Interviewer: The target is a KTSC domain-containing protein from Verrucomicrobiales, possibly just one domain of it.

Target: MNTKQIHQWRASAAINSDASELALQFTDGTQGVFKNLPPMRLAALVAVLESSQRAFVTLDGSNQPWISNAPNAPGE

Starting minibinder: SRIRREVSASESLVEVMAEVALSLVEEFREGASGEEYARARALANELIDYAEDYSGEDRPPSPESLQRAFALLRAIAEITGVDDVEVTVTKRL

Co-folded model of the target and the binder:
């Protein structure tokens, strides 16, 4: 299982380019950084983060972050 | 030139974008044509109204709403001639 709970996040929105970043701190003390995000992708991720009291990251083997308000796959 | 803002965890990304938009327009005012200023100001007002609706509602934000905010701020940056705008928000859950 490669789902982690987010404790803190920082979004750096680069308005003029695809250089946006999302930095995550996880409850297990580890960190993740997703770089070179297009604005549309950052917006989608931030919309979930700002609407959630609990948020989790799952990496599906493609190294694309998937953020949800559930600790496992959708439907949990 | 470059404008960067980093703010506390209490503000949403849209709210910070609105603050940056105001700064860009105010700095642009001195050298702007009346038409360019009016266009930039109108877009900033739209973003501010959007941020107020966003922050004053007890419902989750949508990706479409944030995409619009990005588009508005990008348009303002283009009009005002600022080519390296970055907005940063930090939140603790």
């Amino acid at each position: 299982m490669n789902t982690k709970q987010i404790h803190q996040w920082r979004a750096s929105a680069a308005i003029n380019s695809d250089a946006s970043e999302l930095a995550l701190q996880f409850t297990d003390g580890t960190q993740g950084v997703f770089k070179n995000l297009p604005p549309m992708r950052l917006a989608a991720l931030v919309a979930v983060l700002e609407s959630s009291q609990r948020a989790f990251v799952t990496l599906d083997g493609s190294n694309q972050p998937w953020i949800s308000n559930a600790p496992n796959a959708p439907g949990e | 030139s470059r404008i960067r803002r980093e703010v506390s965890a209490s503000e949403s990304l849209v709210e910070v974008m609105a603050e940056v938009a105001l700064s860009l327009v105010e700095e642009f005012r001195e050298g702007a044509s009346g038409e360019e200023y009016a266009r930039a100001r109108a877009l900033a007002n739209e973003l501010i109204d959007y941020a107020e609706d966003y922050s004053g509602e007890d419902r989750p934000p949508s990706p479409e709403s944030l995409q619009r905010a990005f588009a508005l701020l990008r348009a303002i940056a283009e009009i005002t001639g600022v080519d390296d705008v970055e907005v940063t928000v930090t939140k603790r859950l």

Designer: Structures and binding changes here are computed predictions, not laboratory measurements.

Interviewer: What does the first trial, p.Tyr54Asn/p.Pro61His/p.Asp84Asn/p.Lys91Gln, do to the binder?

Designer: Computed binding holds steady, so the start remains the running best. Asn54 loses tyrosine's hydrogen bond to target Glu50, and His61 gives up most of proline's packing on the target helix. Gln91 keeps lysine's backbone pairing with target Trp9.

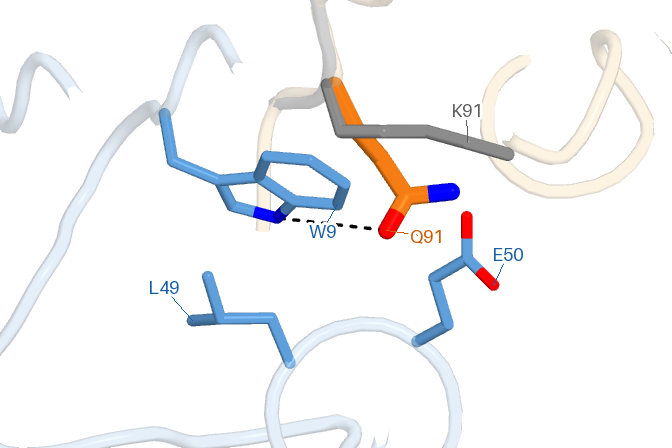
Binder p.Lys91Gln near target Trp9, Leu49 and Glu50, with the old side chain gray, the new orange and the target blue. Each close-up shows one of several predicted models, with close polar atoms joined by dashes; the text counts only contacts that most of the models share.

Interviewer: And p.Tyr54Phe/p.Asp83Met/p.Asp84Tyr/p.Glu86Asp?

Designer: Computed binding drops sharply. Phe54 lacks the hydroxyl that bonded to target Glu50, but losing that bond was tolerated before. The other three positions only graze the target, before and after, so the contacts don't explain the drop.

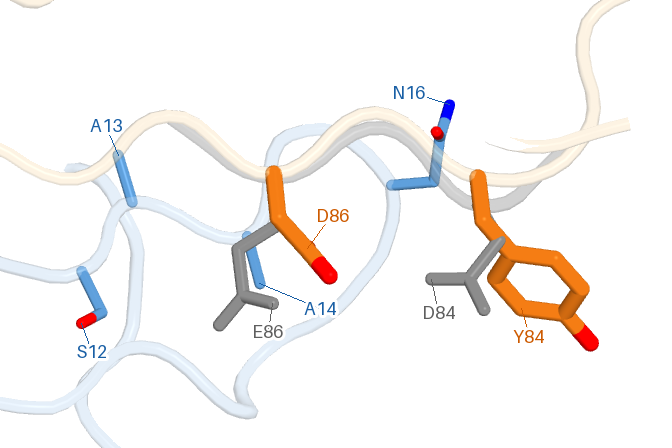
Binder p.Glu86Asp/p.Asp84Tyr beside target Ser12, Ala13, Ala14 and Asn16.

Interviewer: What about p.Lys91Ala/p.Leu93Phe?

Designer: There is no real change in computed binding. Ala91 still pairs with target Trp9, suggesting lysine's long side chain is dispensable. The larger, terminal Phe93 adds contacts with target Leu49, Gln53 and Arg54, without evident benefit.

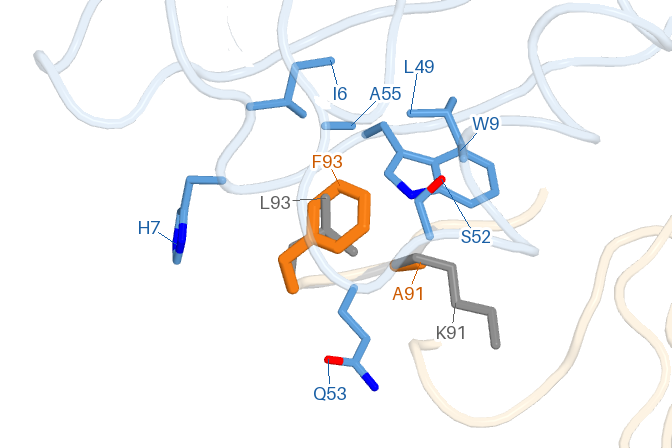
Binder p.Leu93Phe/p.Lys91Ala near target Ile6, Trp9, Leu49 and Ala55.

Interviewer: How does p.Pro60Leu/p.Gln67Phe/p.Val85Thr/p.Lys91Tyr fare?

Designer: Computed binding goes far down, leaving no reliable pose. Binder Val85 had packed against target Ile15, and threonine's hydroxyl may suit that greasy contact poorly, but any of the four mutations could be responsible.

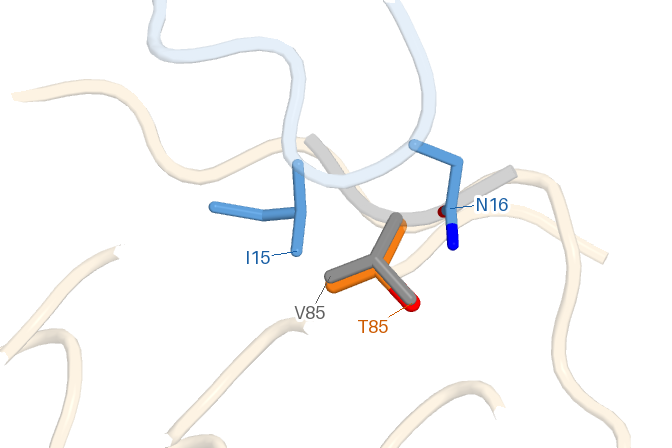
Binder p.Val85Thr with target Ile15 and Asn16.

Interviewer: And p.Leu66Asn/p.Arg92Tyr?

Designer: Computed binding stays level. In the binder's third helix, Asn66 trades leucine's packing on target Val46 for a hydrogen bond to target Ala43's backbone. Tyr92 keeps a hydrogen bond to target Gln8 and adds packing there. Gains and losses may cancel.

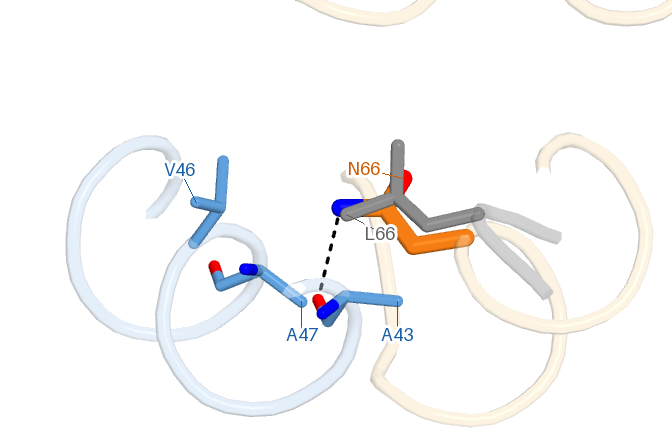
Binder p.Leu66Asn facing target Ala43, Val46 and Ala47.

Interviewer: What happens with p.Leu13Gln/p.Met17Gln/p.Phe70Tyr/p.Leu73Ile?

Designer: Computed binding plunges, and the binder cannot be placed with confidence. Its Leu13 had covered target Val46, while its Phe70 and Leu73 met target Ile15. Three mutations add polar groups around this nonpolar surface, which plausibly makes burial costly.

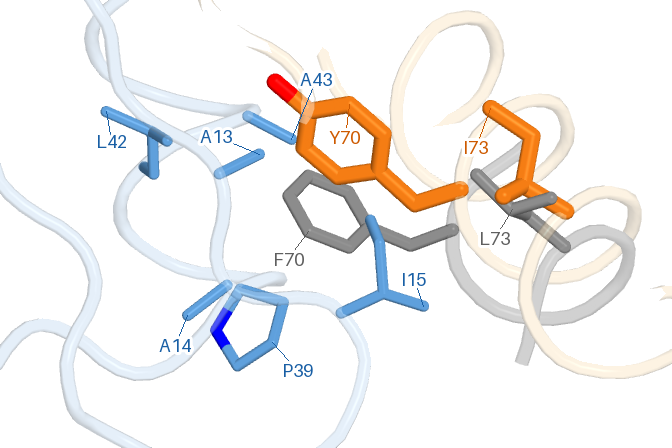
Binder p.Phe70Tyr/p.Leu73Ile near target Ala13, Ile15, Pro39, Leu42 and Ala43.

Interviewer: Then p.Pro63Phe/p.Glu86Ile/p.Thr90Val/p.Lys91Thr?

Designer: Computed binding hardly moves. Phe63 exchanges proline's contact with target Ala47 for target Met40 and Ala43. On the binder's strand, Ile86 gains packing on target Ser12 and Ala14, while Val90 and Thr91 keep their predecessors' partners.

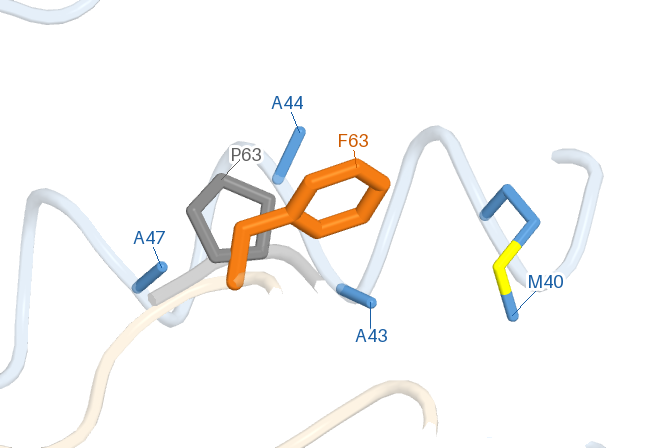
Binder p.Pro63Phe with target Met40, Ala43, Ala44 and Ala47.

Interviewer: What about p.Gln67Phe/p.Phe70Met/p.Glu86Thr/p.Lys91Gly?

Designer: Computed binding goes up, making this the running best. Glutamine packed only on target Met40, whereas Phe67 also covers target Pro39, a good nonpolar partner for a ring. Flexible Met70 keeps just target Ile15 and Pro39 from phenylalanine's broader patch. Thr86 settles against target Ser12, and Gly91 retains only the backbone pairing. The two helix mutations may complement each other, but none of the four can be credited alone.

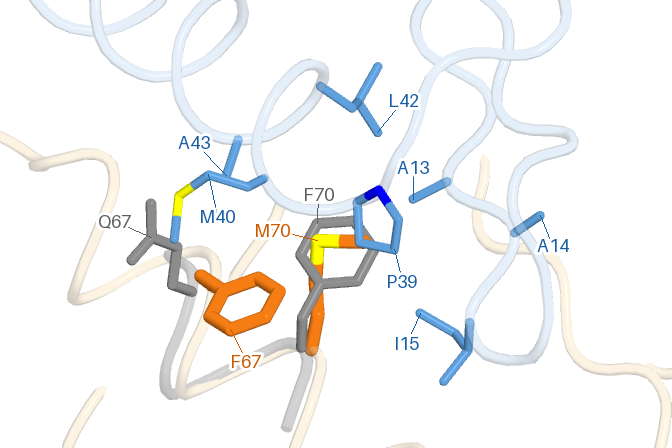
Binder p.Phe70Met/p.Gln67Phe near target Ile15, Pro39, Met40 and Ala43.

Interviewer: From there, p.Phe67Tyr/p.Leu93Met?

Designer: Computed binding is essentially unchanged. Tyr67 covers the same target Pro39 and Met40, so either ring seems acceptable. Met93 additionally reaches target Leu49 and Arg54, again without apparent reward.

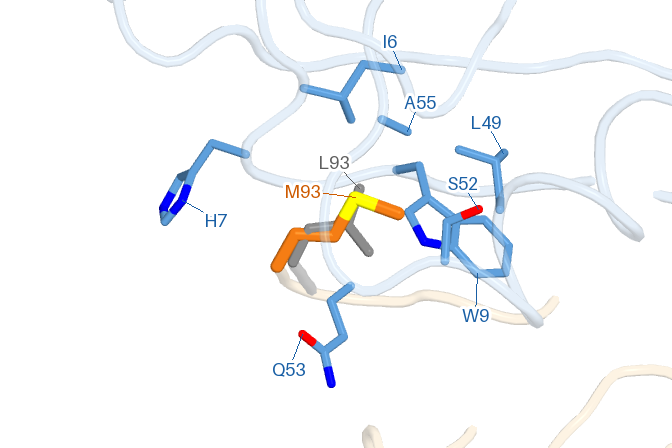
Binder p.Leu93Met near target Ile6, Trp9, Leu49 and Ala55.

Interviewer: And p.Tyr54Asn/p.Pro60Thr/p.Val89Tyr/p.Leu93Val?

Designer: Computed binding goes down. Thr60 replaces Tyr54 in bonding to target Glu50, but shorter Val93 loses target Ile6. Bulky Tyr89 reaches target Val46 while binder Leu13 and Leu66 lose it, suggesting the ring crowds them out.

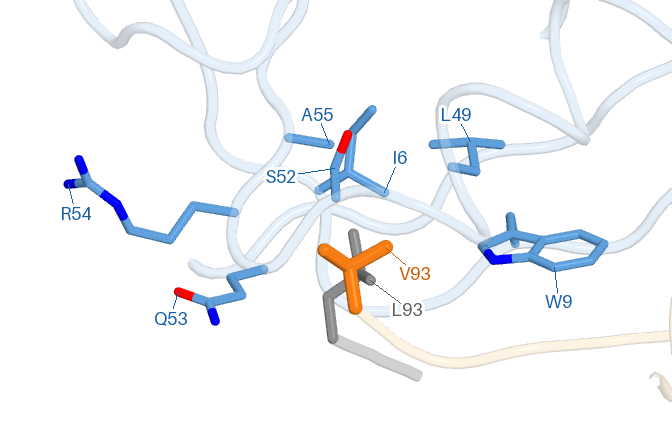
Binder p.Leu93Val near target Ile6, Trp9, Arg54 and Ala55.

Interviewer: What does p.Thr90Val/p.Arg92Leu do?

Designer: It raises computed binding and becomes the running best. Val90 packs on target Gln8 as well as Arg10, Leu92 keeps arginine's packing on target His7 and Gln8, and binder Leu93 regains target Trp9. Nonpolar side chains may lie better against the carbon portions of these polar neighbours. Val90 appeared earlier in a group that changed little, so its share is uncertain.

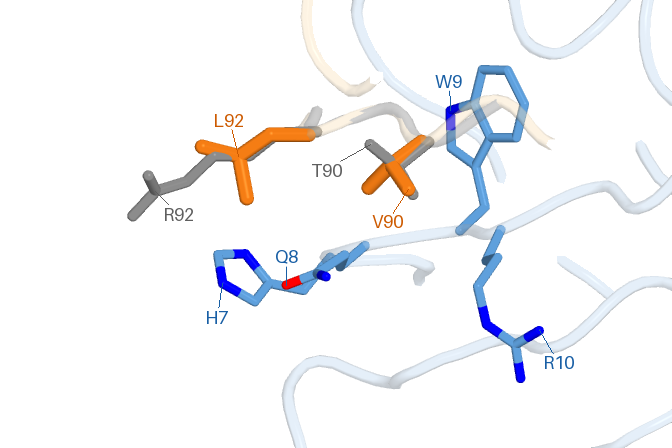
Binder p.Arg92Leu/p.Thr90Val along target His7, Gln8, Trp9 and Arg10.

Interviewer: Building on that, p.Ala9Gly/p.Ala77Val?

Designer: Computed binding falls. Binder position 9 makes no lasting contact either way. Val77 brushes target Ile15 while binder Met70 loses it. A branched valine may disturb the helix, though the glycine could also contribute.

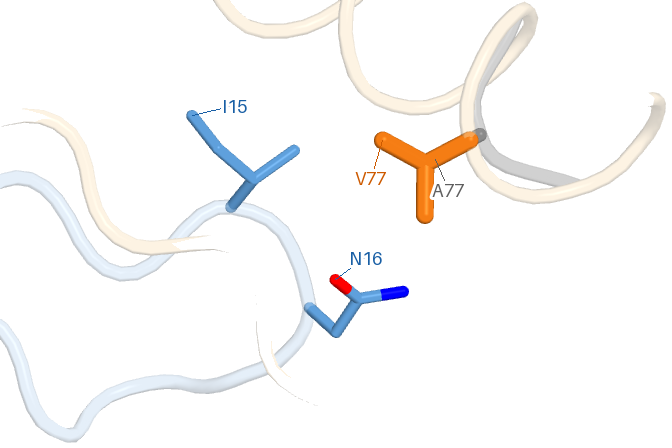
Binder p.Ala77Val beside target Ile15 and Asn16.

Interviewer: And p.Val85Asn/p.Val87Ile?

Designer: Computed binding falls steeply. Both keep their backbone pairing, and Ile87 adds packing on target Ile15. Asn85, however, loses a backbone hydrogen bond to target Asn16 and puts a polar amide against target Ile15, a plausible penalty.

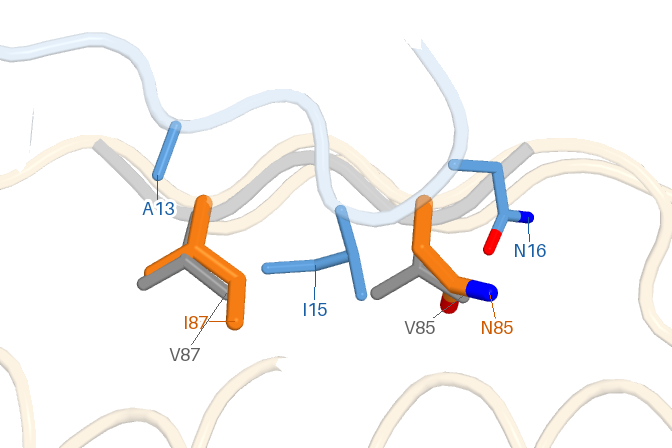
Binder p.Val85Asn/p.Val87Ile with target Ala13, Ile15 and Asn16.

Interviewer: What about p.Ser12Arg/p.Pro63Val/p.Ala77Asn/p.Val89Leu?

Designer: The loss in computed binding is large, and no dependable pose emerges. Binder Pro63 had rested on target Ala44 and Ala47, and binder Val89 on target Trp9. Leucine favors strands less than valine does, but the cause is unresolved.

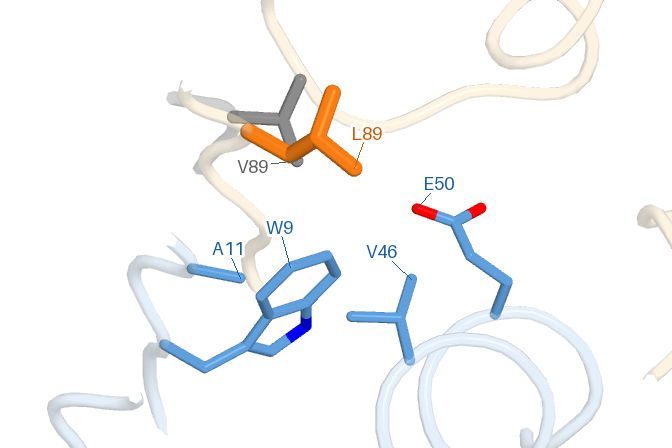
Binder p.Val89Leu near target Trp9, Ala11, Val46 and Glu50.

Interviewer: And p.Leu73Phe/p.Val85Tyr/p.Thr86Val/p.Gly91Leu?

Designer: Computed binding goes down heavily, with the pose again uncertain. Binder Leu73 and Val85 both packed on target Ile15, and two aromatic rings may overfill that space.

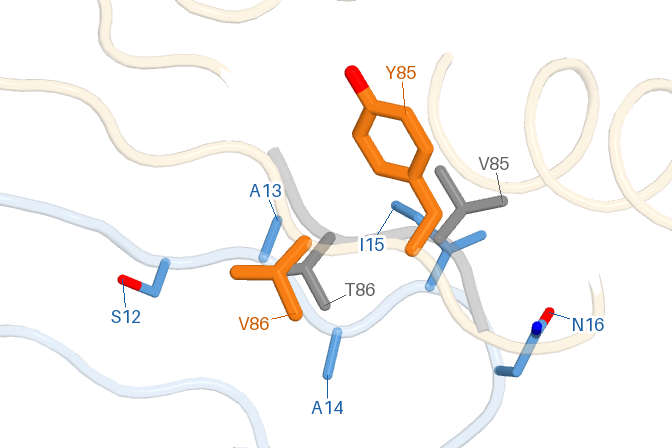
Binder p.Val85Tyr/p.Thr86Val along target Ser12 through Asn16.

Interviewer: How about p.Val87Ile/p.Val90Thr?

Designer: Computed binding declines. Ile87 keeps valine's backbone pairing with target Ala13, while Thr90 loses packing on target Gln8. That fits a preference for Val90, although isoleucine's extra bulk could equally be responsible.

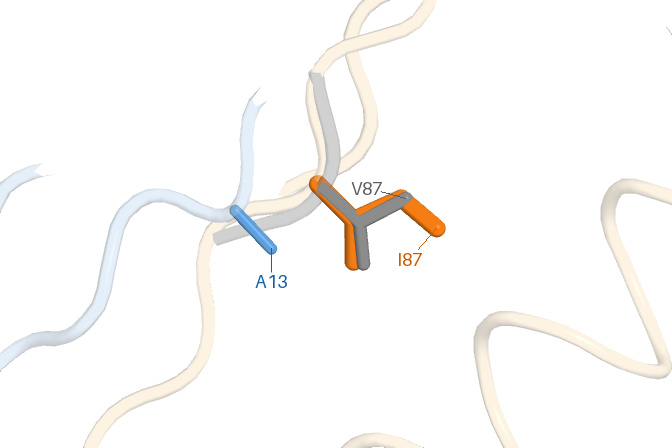
Binder p.Val87Ile with target Ala13.

Interviewer: And p.Leu66Glu/p.Phe67Gln/p.Leu73Met/p.Leu93Met?

Designer: Computed binding drops a long way, and the pose shifts. Glu66 abandons target Ala43, Val46 and Ala47, and Gln67 loses target Pro39 and Met40. Met73 keeps target Ile15, and Met93 spreads further. Since neutral Asn66 was tolerated, burying a charge may be the problem, compounded by losing the ring.

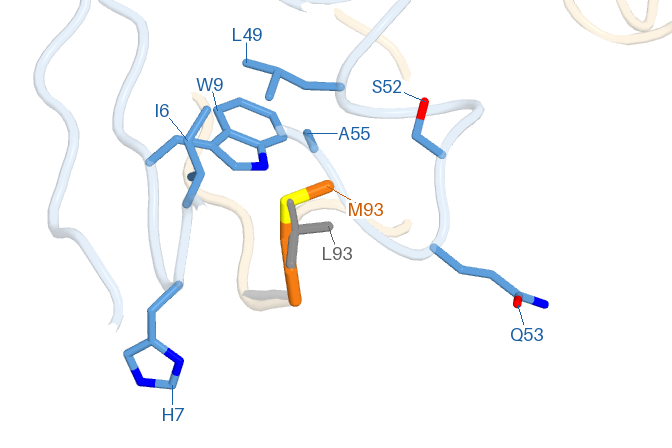
Binder p.Leu93Met near target Ile6, Trp9, Leu49 and Ser52.

Interviewer: What about p.Pro63Ala/p.Thr86Ile/p.Val87Ile/p.Leu93Gln?

Designer: Computed binding goes down. Ala63 loses target Ala47, and Gln93 swaps packing on target Ala55 for a hydrogen bond to target Leu49's backbone. Positions 86 and 87 keep their contacts. Reduced nonpolar packing may matter, but every variant carrying Ile87 has lost ground too.

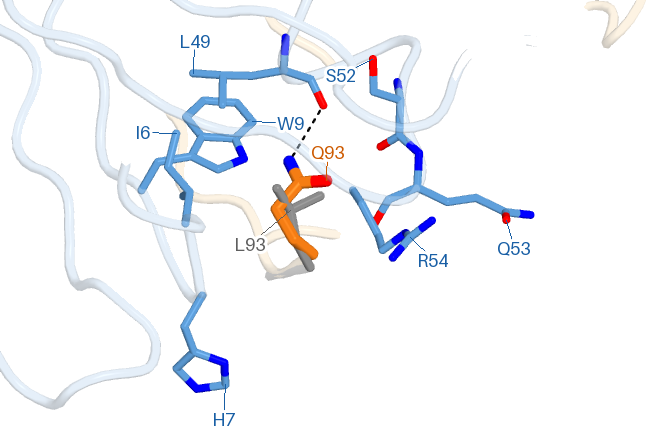
Binder p.Leu93Gln near target Ile6, Trp9 and Leu49.

Interviewer: Which design comes out best overall?

Designer: The one carrying p.Gln67Phe/p.Phe70Met/p.Glu86Thr/p.Thr90Val/p.Lys91Gly/p.Arg92Leu. Its computed binding exceeds the start's, and its interface is confidently predicted.

Final sequence: SRIRREVSASESLVEVMAEVALSLVEEFREGASGEEYARARALANELIDYAEDYSGEDRPPSPESLFRAMALLRAIAEITGVDDVTVTVVGLL

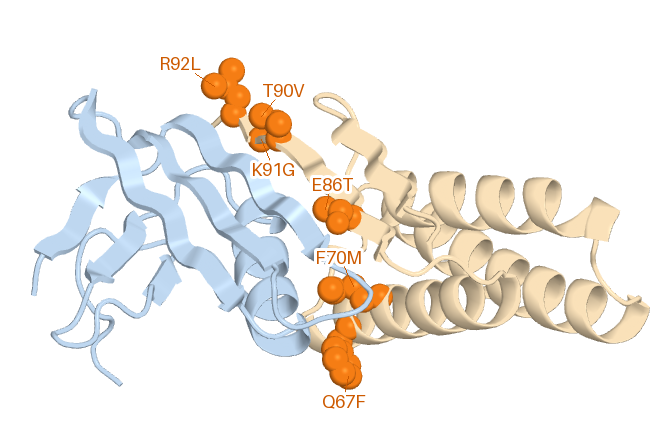
The final complex, with the target pale blue, the binder pale orange and side chains that differ from the start as orange spheres.

Interviewer: What does this target want from a binder?

Designer: The predictions favor a strand pairing with the target's backbone from His7 to Ile15, through binder positions 85, 87, 89, 91 and 93. They favor compact valines at 85, 87 and 89, and nonpolar Val90 and Leu92 over target Gln8. Position 91 accepts several side chains or none, while 93 suits leucine, methionine or phenylalanine.

Alongside the strand, they favor nonpolar cover: binder Leu13, Pro63 and Leu66 against the target helix, an aromatic ring at 67 over target Pro39 and Met40, and binder Met70 and Leu73 on target Ile15. Though inferred from grouped mutations, the things to avoid appear to be charge at binder position 66, extra bulk at 87 and 89, and polar or oversized side chains around target Ile15.